A small patch of protein surface that mixes opposite charges, hydrogen-bonding groups and a little exposed hydrocarbon is an awkward thing to grip, because each polar group a binder covers needs a replacement for the water it loses. That is the problem here, on a DUF3509 domain-containing protein from Pseudomonadaceae, and the binder is an antibody Fv. All structures and binding effects below, however believable, are computed rather than measured.

Target sequence: MDGLHERLARLDPPVHHQLERRSDGLLIILIEPDHNARVSRLLKADDMREVEQVNLILLHAINELRRKGAQVPLDADTVLLTALPSGEVGAPG

Starting design: VH: QVQLVQSGAEVKKPGASVKVSCKAFGYTFTTYNIHWVRQAPGQGLEWVGWISPRKGNTWYAQKFQGRVTMTRDTSISTAYMELSRLRSDDTAVYYCARNDPENGFLAFDYWGQGTMVTVSS VL: DIQMTQSPSSVSASVGDRVTIACQASQSISDDLNWYQQRPGKAPQLLIYKASTLQSGVPSRFSGSGSGTDFTLTINSLQPEDFATYYCQQDDKSPWTFGGGTKLEIK

Co-folded model of the target and the binder:
């Protein structure tokens, strides 16, 4: 979760993010304001147990943001993958 | 206190161009995107396009691509829509409206009063 | 483009009636659906955003529901000032398409 905040922060500029803890999981919101685009994903407890599942959900979210016309950093997929340690979720950062 | 004030009605002949203005009051102009929406007499709402006042980038509905230009002047908090090669079926009220691109919803919370553009021979 | 279909195109009802207006999207838009009221000669005004959230100042007799592709606007205990045309609009994906509108006439 905390490593997730740091990973997502690397998408800014221009992609902003919000993380919201909910009873049914962690809500991720990605916002690209210059192109009026947003996407949200709910990470459930089962998703958060596996780094590869979190990566897949993030990659799908980034692709949807691009489909909605967002400008996303050229290396967004690489930044997300390389920032996520295998089998580990970092502390709040 | 938030208000969008549009320029006055226009009467044009086919083939001419029209430029409608939308001046923003009561908020920081560059933080909201400006949309243009038109409504022909007795008809529904039709989205024309939007502009980001911060960067000046634009998106136009395919129907208007090549005939519409949206611009802004941030020094006077004003957005513009110019429609060229006017036809009689461009007769409509043209509205500007804003959305907050940083929010979790993109609804148009404030609208201008509308500008009637009449295209007749 | 996402097509928005409203029904009915018009409805006549009496003061005090409950009126329901439907809006259907051609593909899932989750809850990214807004409702606007347009009184004759006026600009549209936002009533409801994110399918079910009332805009500030909107009377509680208005409510919205739905997600995915099927949405409704409900007016409980219709009042004379509710004579207007109502539009749905999706804001999930550009272009931000509108429904065709529903004209509500008071008997």
């Amino acid at each position: 979760m905390d490593g997730l905040h740091e990973r997502l922060a690397r998408l800014d500029p221009p992609v902003h993010h919000q993380l919201e803890r909910r009873s049914d999981g962690l809500l991720i919101i990605l916002i690209e304001p210059d192109h009026n685009a947003r996407v949200s994903r709910l990470l459930k407890a089962d998703d958060m147990r596996e780094v590869e599942q979190v990566n897949l959900i993030l990659l799908h979210a980034i692709n949807e943001l691009r489909r909605k016309g967002a400008q996303v950093p050229l290396d967004a997929d690489t930044v997300l993958l390389t920032a996520l340690p295998s089998g580990e979720v970092g502390a709040p950062g | 206190q938030v208000q969008l004030v549009q320029s006055g009605a226009e009467v044009k002949k086919p083939g001419a161009s029209v430029k409608v203005s939308c001046k923003a009051f009561g908020y920081t102009f560059t933080t909201y995107n400006i949309h243009w929406v038109r409504q022909a007499p007795g008809q529904g709402l039709e989205w024309v396009g939007w502009i980001s006042p911060r960067k000046g980038n634009t998106w136009y509905a395919q129907k208007f691509q090549g005939r519409v230009t949206m611009t802004r002047d941030t020094s006077i908090s004003t957005a513009y829509m110019e429609l060229s090669r006017l036809r009689s079926d461009d007769t409509a009220v043209y509205y500007c409206a804003r959305n907050d691109p940083e929010n979790g919803f993109l609804a148009f919370d404030y609208w201008g009063q509308g500008t009637m553009v009449t295209v007749s021979s | 483009d996402i097509q928005m279909t409203q029904s009915p195109s018009s409805v006549s009802a009496s003061v005090g009636d409950r009126v329901t207006i439907a809006c259907q999207a051609s593909q899932s838009i989750s809850d990214d659906l807004n409702w606007y009221q347009q009184r004759p000669g006026k600009a549209p005004q936002l009533l409801i955003y994110k399918a079910s959230t009332l805009q500030s100042g909107v009377p509680s007799r208005f409510s919205g529901s739905g997600s995915g592709t099927d949405f409704t606007l409900t007016i409980n205990s219709l009042q004379p000032e509710d004579f207007a045309t109502y539009y749905c609009q999706q804001d999930d994906k550009s272009p931000w398409t509108f429904g065709g509108g529903t004209k509500l006439e008071i008997k």

Numbering runs sequentially along each chain. Binder residues are marked heavy or light, and each trial is compared with the baseline, the best design so far.

Trial 1 combines heavy Trp50Asn and heavy Asn99Thr. The CDR-H2 tryptophan rests against target His35 and Asn36, and the CDR-H3 asparagine hydrogen-bonds to that same Asn36. Predicted binding is reduced. The complex cannot be modelled reliably, so new contacts are unknown. Disturbing the surroundings of target Asn36 is a plausible cause, but neither substitution can be blamed alone.

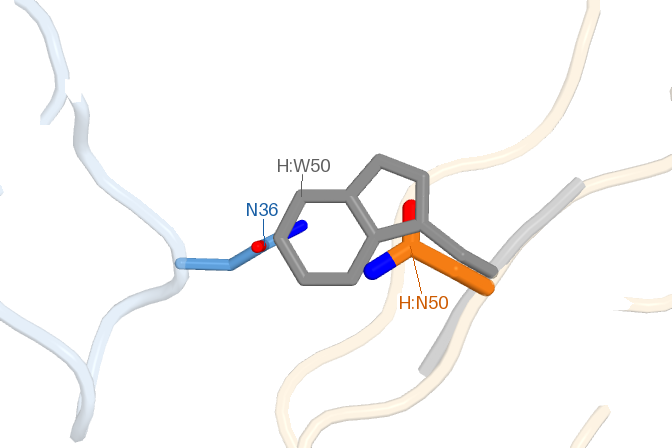
Heavy Trp50Asn near target Asn36, with the old binder overlaid on the new pose, the old side chain gray, the new one orange and the target blue. Here and below, any dashes link polar atoms that lie close in one sampled model; a bond that most other predictions lack is treated as absent in the text.

Trial 2 makes light Asp32Ser and light Asp92Ile, in CDR-L1 and CDR-L3. These aspartates form salt bridges with target Arg38 and Lys68, respectively. The pair is expected to hurt. No trustworthy placement emerges, though removing the partners of both positive charges is a reasonable explanation.

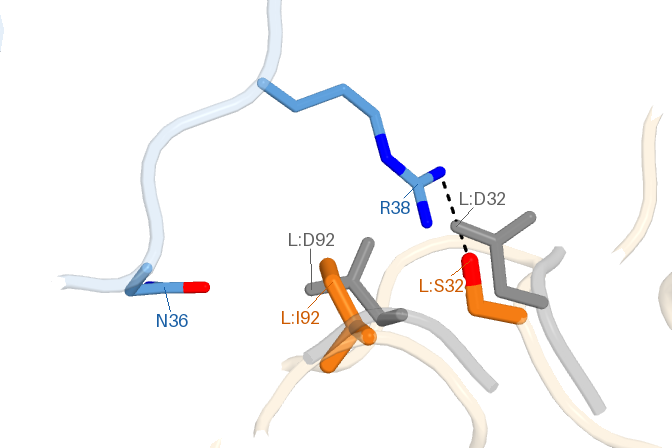
Light Asp32Ser and Asp92Ile in overlay, with target Asn36 and Arg38.

Trial 3 is heavy Lys55Pro, replacing a CDR-H2 lysine that lies against target Asp34 and pairs with its charge. The variant is inferior by the score, and its binding geometry is uncertain. Proline cannot make the salt bridge and restricts the backbone, either of which might matter.

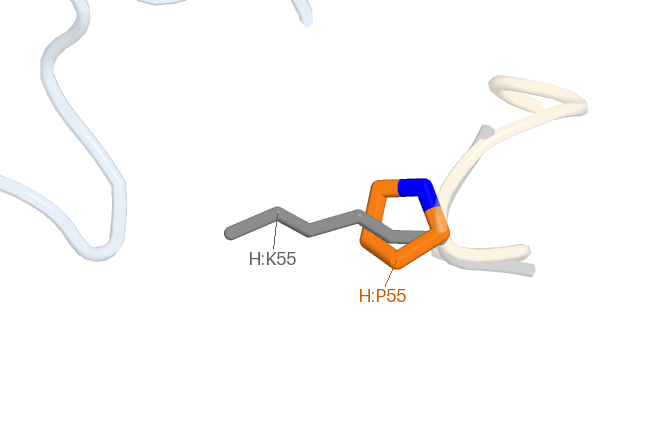
Heavy Lys55Pro, with the old binder superimposed on the new pose.

Trial 4 tests heavy Pro101Arg in CDR-H3, where the proline touches target Pro33. This is predicted to boost binding greatly and becomes the baseline. Arginine keeps that contact, reaches target Asp34 and forms a salt bridge with it. Heavy Asn33 gains a hydrogen bond to the target Pro33 backbone and settles against target Asn36, while heavy Arg54 loses its bridge to target Asp34 and heavy Glu102 leaves target Pro33. The benefit may come from broader contact with the target loop and release of proline's constraint, as well as from charge.

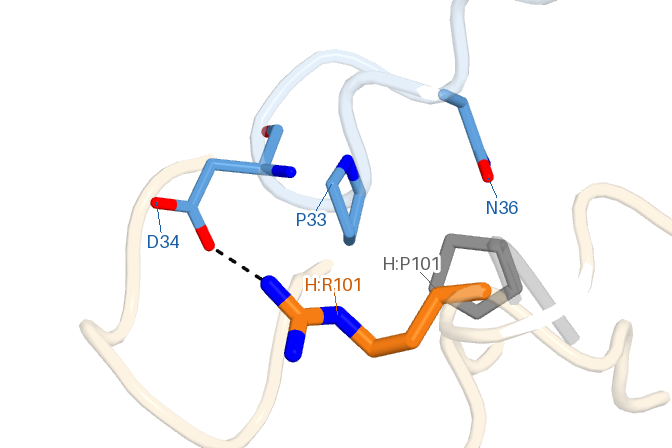
Heavy Pro101Arg with target Pro33, Asp34 and Asn36.

Trial 5 pairs heavy Tyr32Phe with heavy Asn57Ile. The CDR-H1 tyrosine has no consistent target contact, and the CDR-H2 asparagine hydrogen-bonds to the backbone of target Asp34. Predicted binding is improved, and both are carried forward. The phenylalanine also makes no lasting contact, but the isoleucine lies across target Asp34 and His35. Heavy Ser52 gains packing against target Asp34 as heavy Lys55 loses it. Nonpolar cover for the loop may help, although the substitutions are not tested separately.

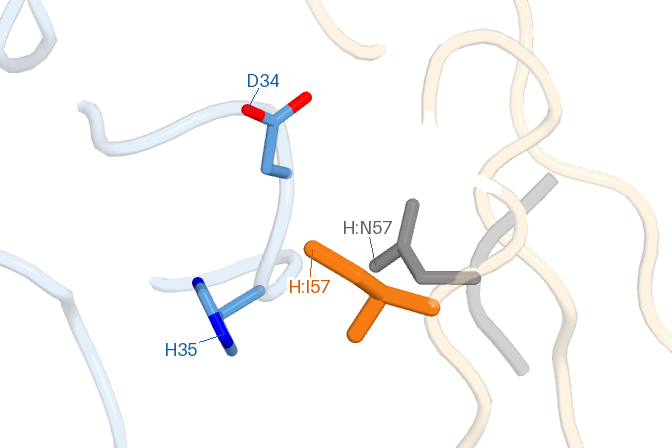
Heavy Asn57Ile beside target Asp34 and His35.

Trial 6 introduces heavy His35Gln and heavy Glu102Leu. The CDR-H1 histidine hydrogen-bonds to target Asn36, and the CDR-H3 glutamate uses its backbone to bond to target His16. Together they are predicted to diminish binding. Glutamine only grazes target Asn36, and leucine leans on target Pro33. The added packing apparently does not repay the lost hydrogen bonds.

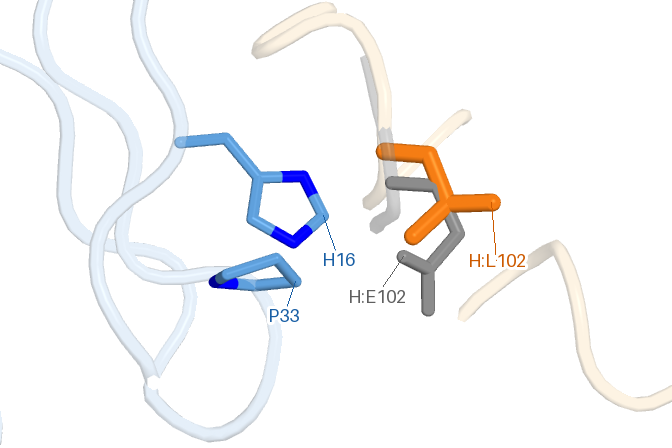
Heavy Glu102Leu with target His16 and Pro33.

Trial 7, heavy Arg101Ile, replaces the arginine that contacts target Pro33 and bridges to target Asp34. Predicted binding is essentially unchanged, so arginine stays. Isoleucine fits against target Ile31, Pro33 and Asn36. Heavy Arg54 recovers its salt bridge to target Asp34, and heavy Lys55 and Glu102 regain their packing. These gains seem to offset the missing charge.

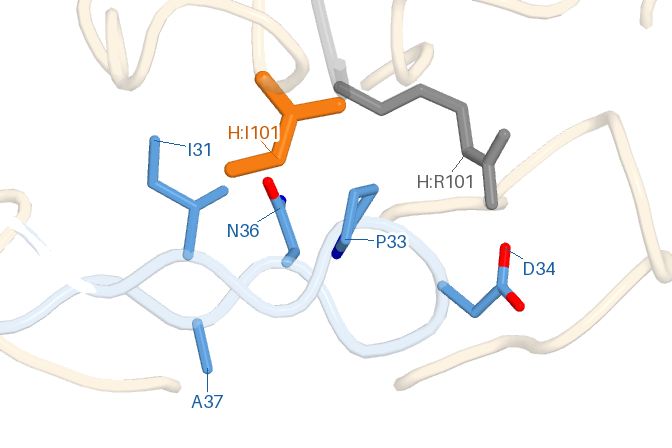
Heavy Arg101Ile among target Ile31, Pro33, Asp34 and Asn36.

Trial 8 is heavy Gly104Tyr, at a CDR-H3 glycine whose backbone hydrogen-bonds to target Arg38. It is expected to hurt badly. Tyrosine spreads over target His16, His17, Gln18, Ile29 and Ile31 and bonds to the His17 backbone, but the link to target Arg38 is gone. Extra contact is no guarantee of a gain, and this loop probably relies on glycine's small size or backbone freedom.

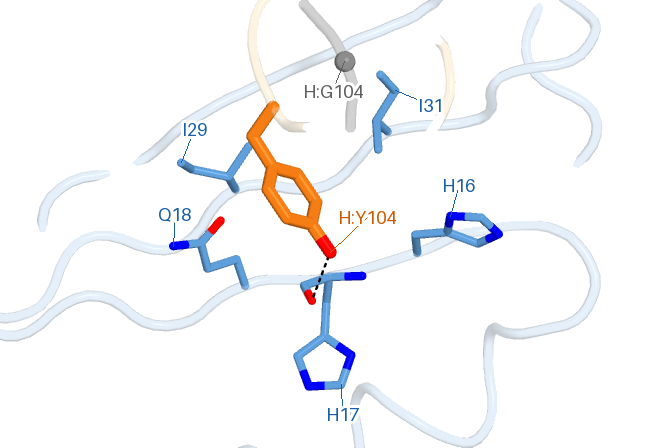
Heavy Gly104Tyr with target His16, His17, Gln18, Ile29 and Ile31.

Trial 9 makes light Trp96Phe in CDR-L3, where the tryptophan hardly reaches target Asn36. The result is superior by the score and becomes the baseline. Phenylalanine sits against that asparagine, suggesting that the smaller ring fits the available space better.

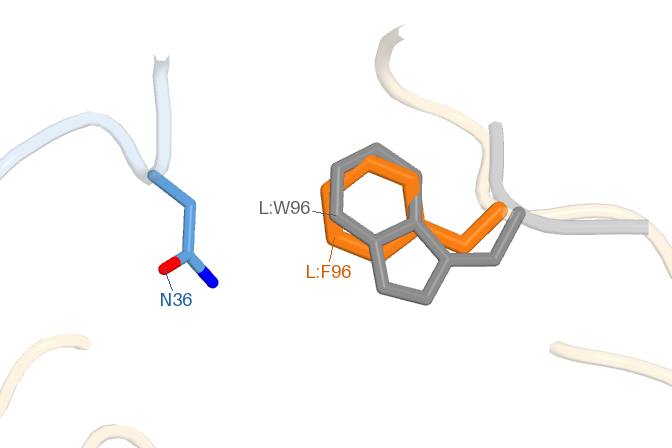
Light Trp96Phe next to target Asn36.

Trial 10 tests light Asp91Tyr. This CDR-L3 aspartate holds target Arg38 through both a salt bridge and a backbone hydrogen bond. Predicted binding is sharply reduced. Tyrosine makes only glancing contact with the arginine, and the likely cost is the loss of both polar interactions to a bulky, neutral ring.

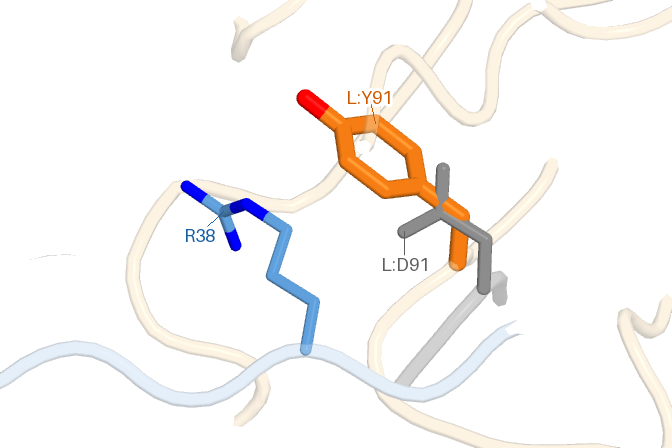
Light Asp91Tyr and target Arg38.

Trial 11, heavy Asn99Tyr, changes a hydrogen-bond partner of target Asn36. It is far inferior by the score. Tyrosine bonds to target Arg38 instead. Heavy Phe105 gains contact with target Ile29, but heavy Leu106 comes off target Arg38 and light Phe96 off target Asn36. The ring probably crowds a spot suited to a short polar side chain.

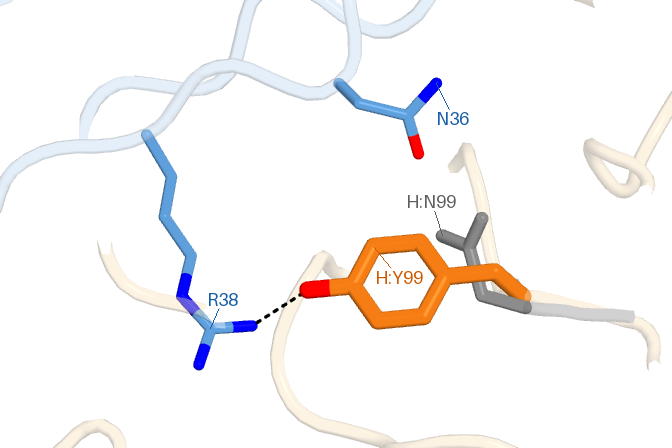
Heavy Asn99Tyr with target Asn36 and Arg38.

Trial 12 is heavy Gly104Ala, again at the glycine whose backbone bonds to target Arg38. This is predicted to diminish binding. Alanine keeps the bond and touches target Ile31 and Arg38. However, the hydrogen bonds from heavy Ser52 to the target Asp34 backbone and from heavy Glu102 to target His16 disappear, as does the packing of heavy Arg101 against target Asp34. Even a methyl group seems enough to shift the fit.

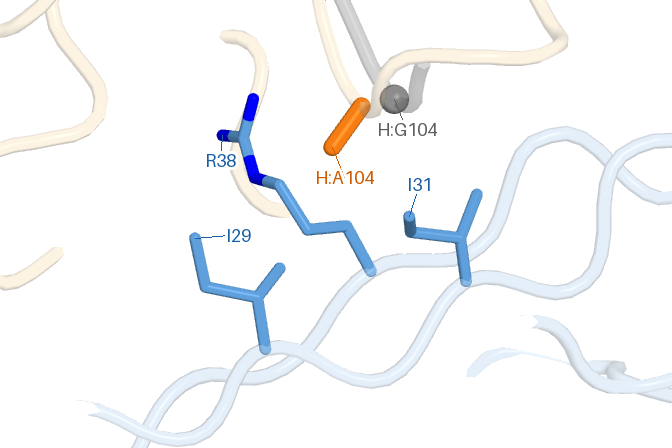
Heavy Gly104Ala near target Ile29, Ile31 and Arg38.

Trial 13 makes light Lys50Asp in CDR-L2, where the lysine sits near the similarly charged target Arg38. Predicted binding stays about level, and lysine is retained. Aspartate removes the like-charge pairing but scarcely meets the arginine, which may already be well served by light Asp32 and Asp91.

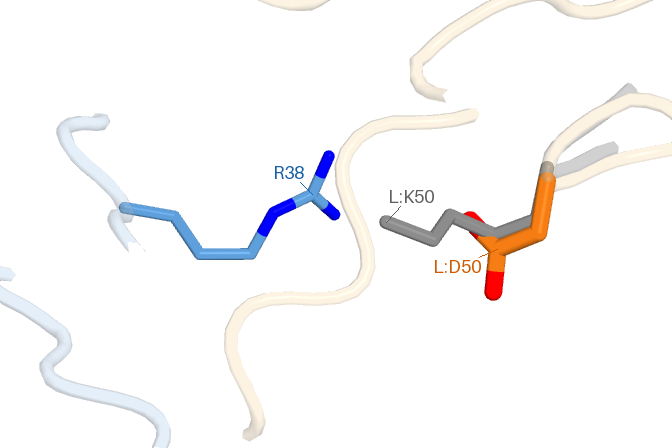
Light Lys50Asp and target Arg38.

Trial 14, heavy Arg101Asp, replaces the side chain that covers target Pro33 and Asp34 and salt-bridges to the latter. Predicted binding is greatly reduced. Aspartate keeps only the proline contact, and heavy Ser52 loses its hydrogen bond, although heavy Arg54 bridges to target Asp34 again. A short, negative side chain is presumably a poor neighbour for that acidic residue.

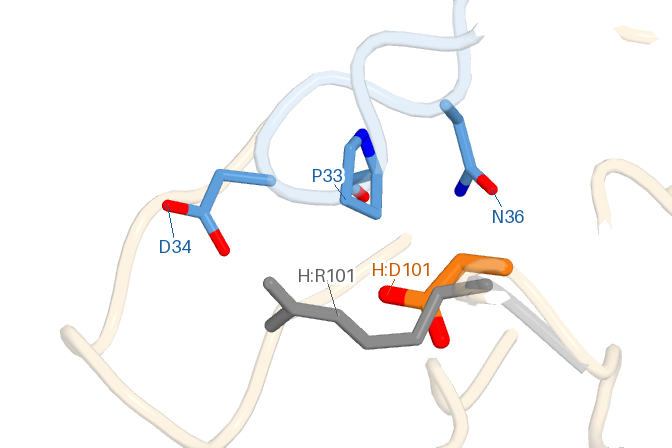
Heavy Arg101Asp with target Pro33, Asp34 and Asn36.

Trial 15 is heavy Arg101Leu, starting from the same contacts with target Pro33 and Asp34. The substitution is expected to hurt. Leucine touches target Ile31, Pro33 and Asn36, and the heavy Arg54 bridge returns, much as with isoleucine. The heavy Ser52 hydrogen bond is lost, which may contribute, but the contacts do not clearly explain why the two isomers differ.

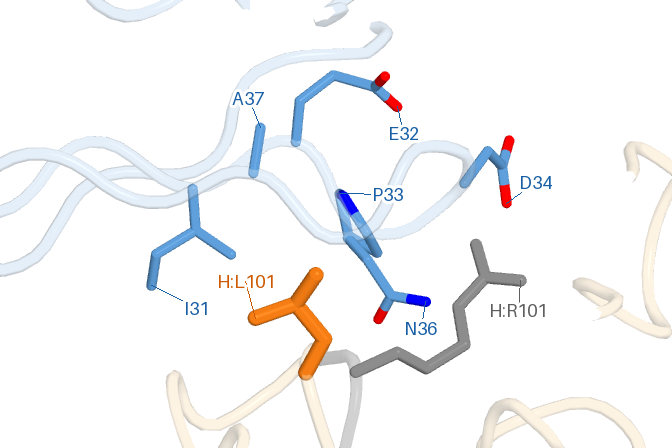
Heavy Arg101Leu among target Ile31, Pro33, Asp34 and Asn36.

Trial 16 tests light Asp92Glu, where aspartate engages target Lys68 with a salt bridge and a backbone hydrogen bond. The variant is comparable by the score, and the baseline stands. Glutamate preserves both interactions while coming near the negative target Glu64. Charge seems to matter more here than length.

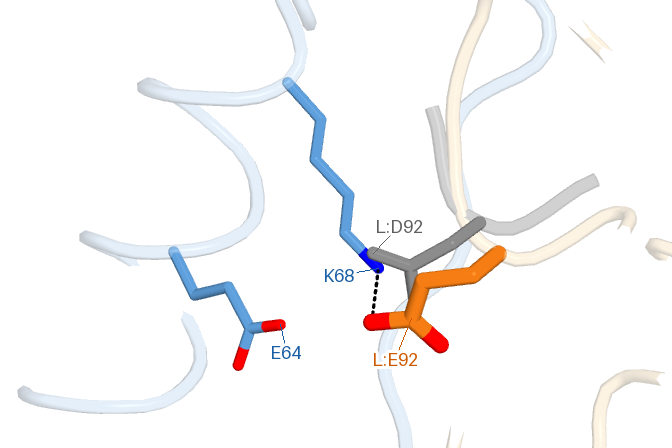
Light Asp92Glu with target Glu64 and Lys68.

The best design overall is the one from trial 9, carrying heavy Tyr32Phe, Asn57Ile and Pro101Arg together with light Trp96Phe. Its predicted binding is much improved over the start, and its interface is modelled with confidence.

Final design: VH: QVQLVQSGAEVKKPGASVKVSCKAFGYTFTTFNIHWVRQAPGQGLEWVGWISPRKGITWYAQKFQGRVTMTRDTSISTAYMELSRLRSDDTAVYYCARNDRENGFLAFDYWGQGTMVTVSS VL: DIQMTQSPSSVSASVGDRVTIACQASQSISDDLNWYQQRPGKAPQLLIYKASTLQSGVPSRFSGSGSGTDFTLTINSLQPEDFATYYCQQDDKSPFTFGGGTKLEIK

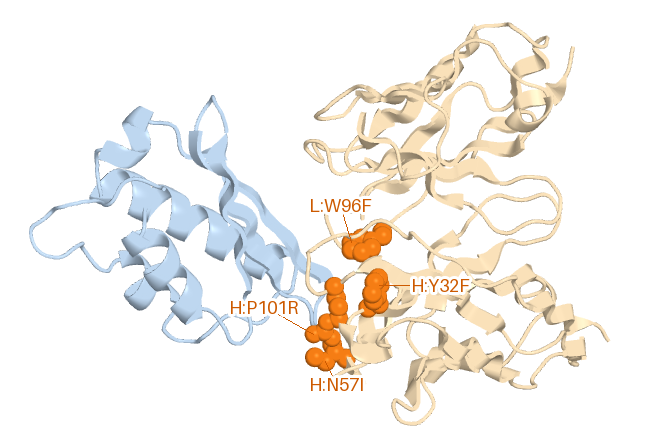
The whole final complex, with the target pale blue, the binder pale orange and the side chains that differ from the start as orange spheres.

The predictions favor a binder that closely covers the target stretch from Pro33 to Asn36 and supplies acidic partners for target Arg38 and Lys68. Around target Asp34, that means lysine at heavy 55 and arginine at heavy 101, where isoleucine does about as well, probably with a nonpolar side chain at heavy 57. Target Asn36 is best served by hydrogen bonds from heavy Asn33, His35 and Asn99, with heavy Trp50 and light Phe96 as aromatic walls. Target Arg38 calls for light Asp91, probably light Asp32, and the backbone of heavy Gly104, while target Lys68 accepts either acid at light 92.

The changes to avoid, by the same predictions, are proline, aspartate or leucine at heavy 101, proline at heavy 55, growth beyond glycine at heavy 104, a bulky ring at heavy 99 or light 91, and removal of the acids at light 32 and 92 together.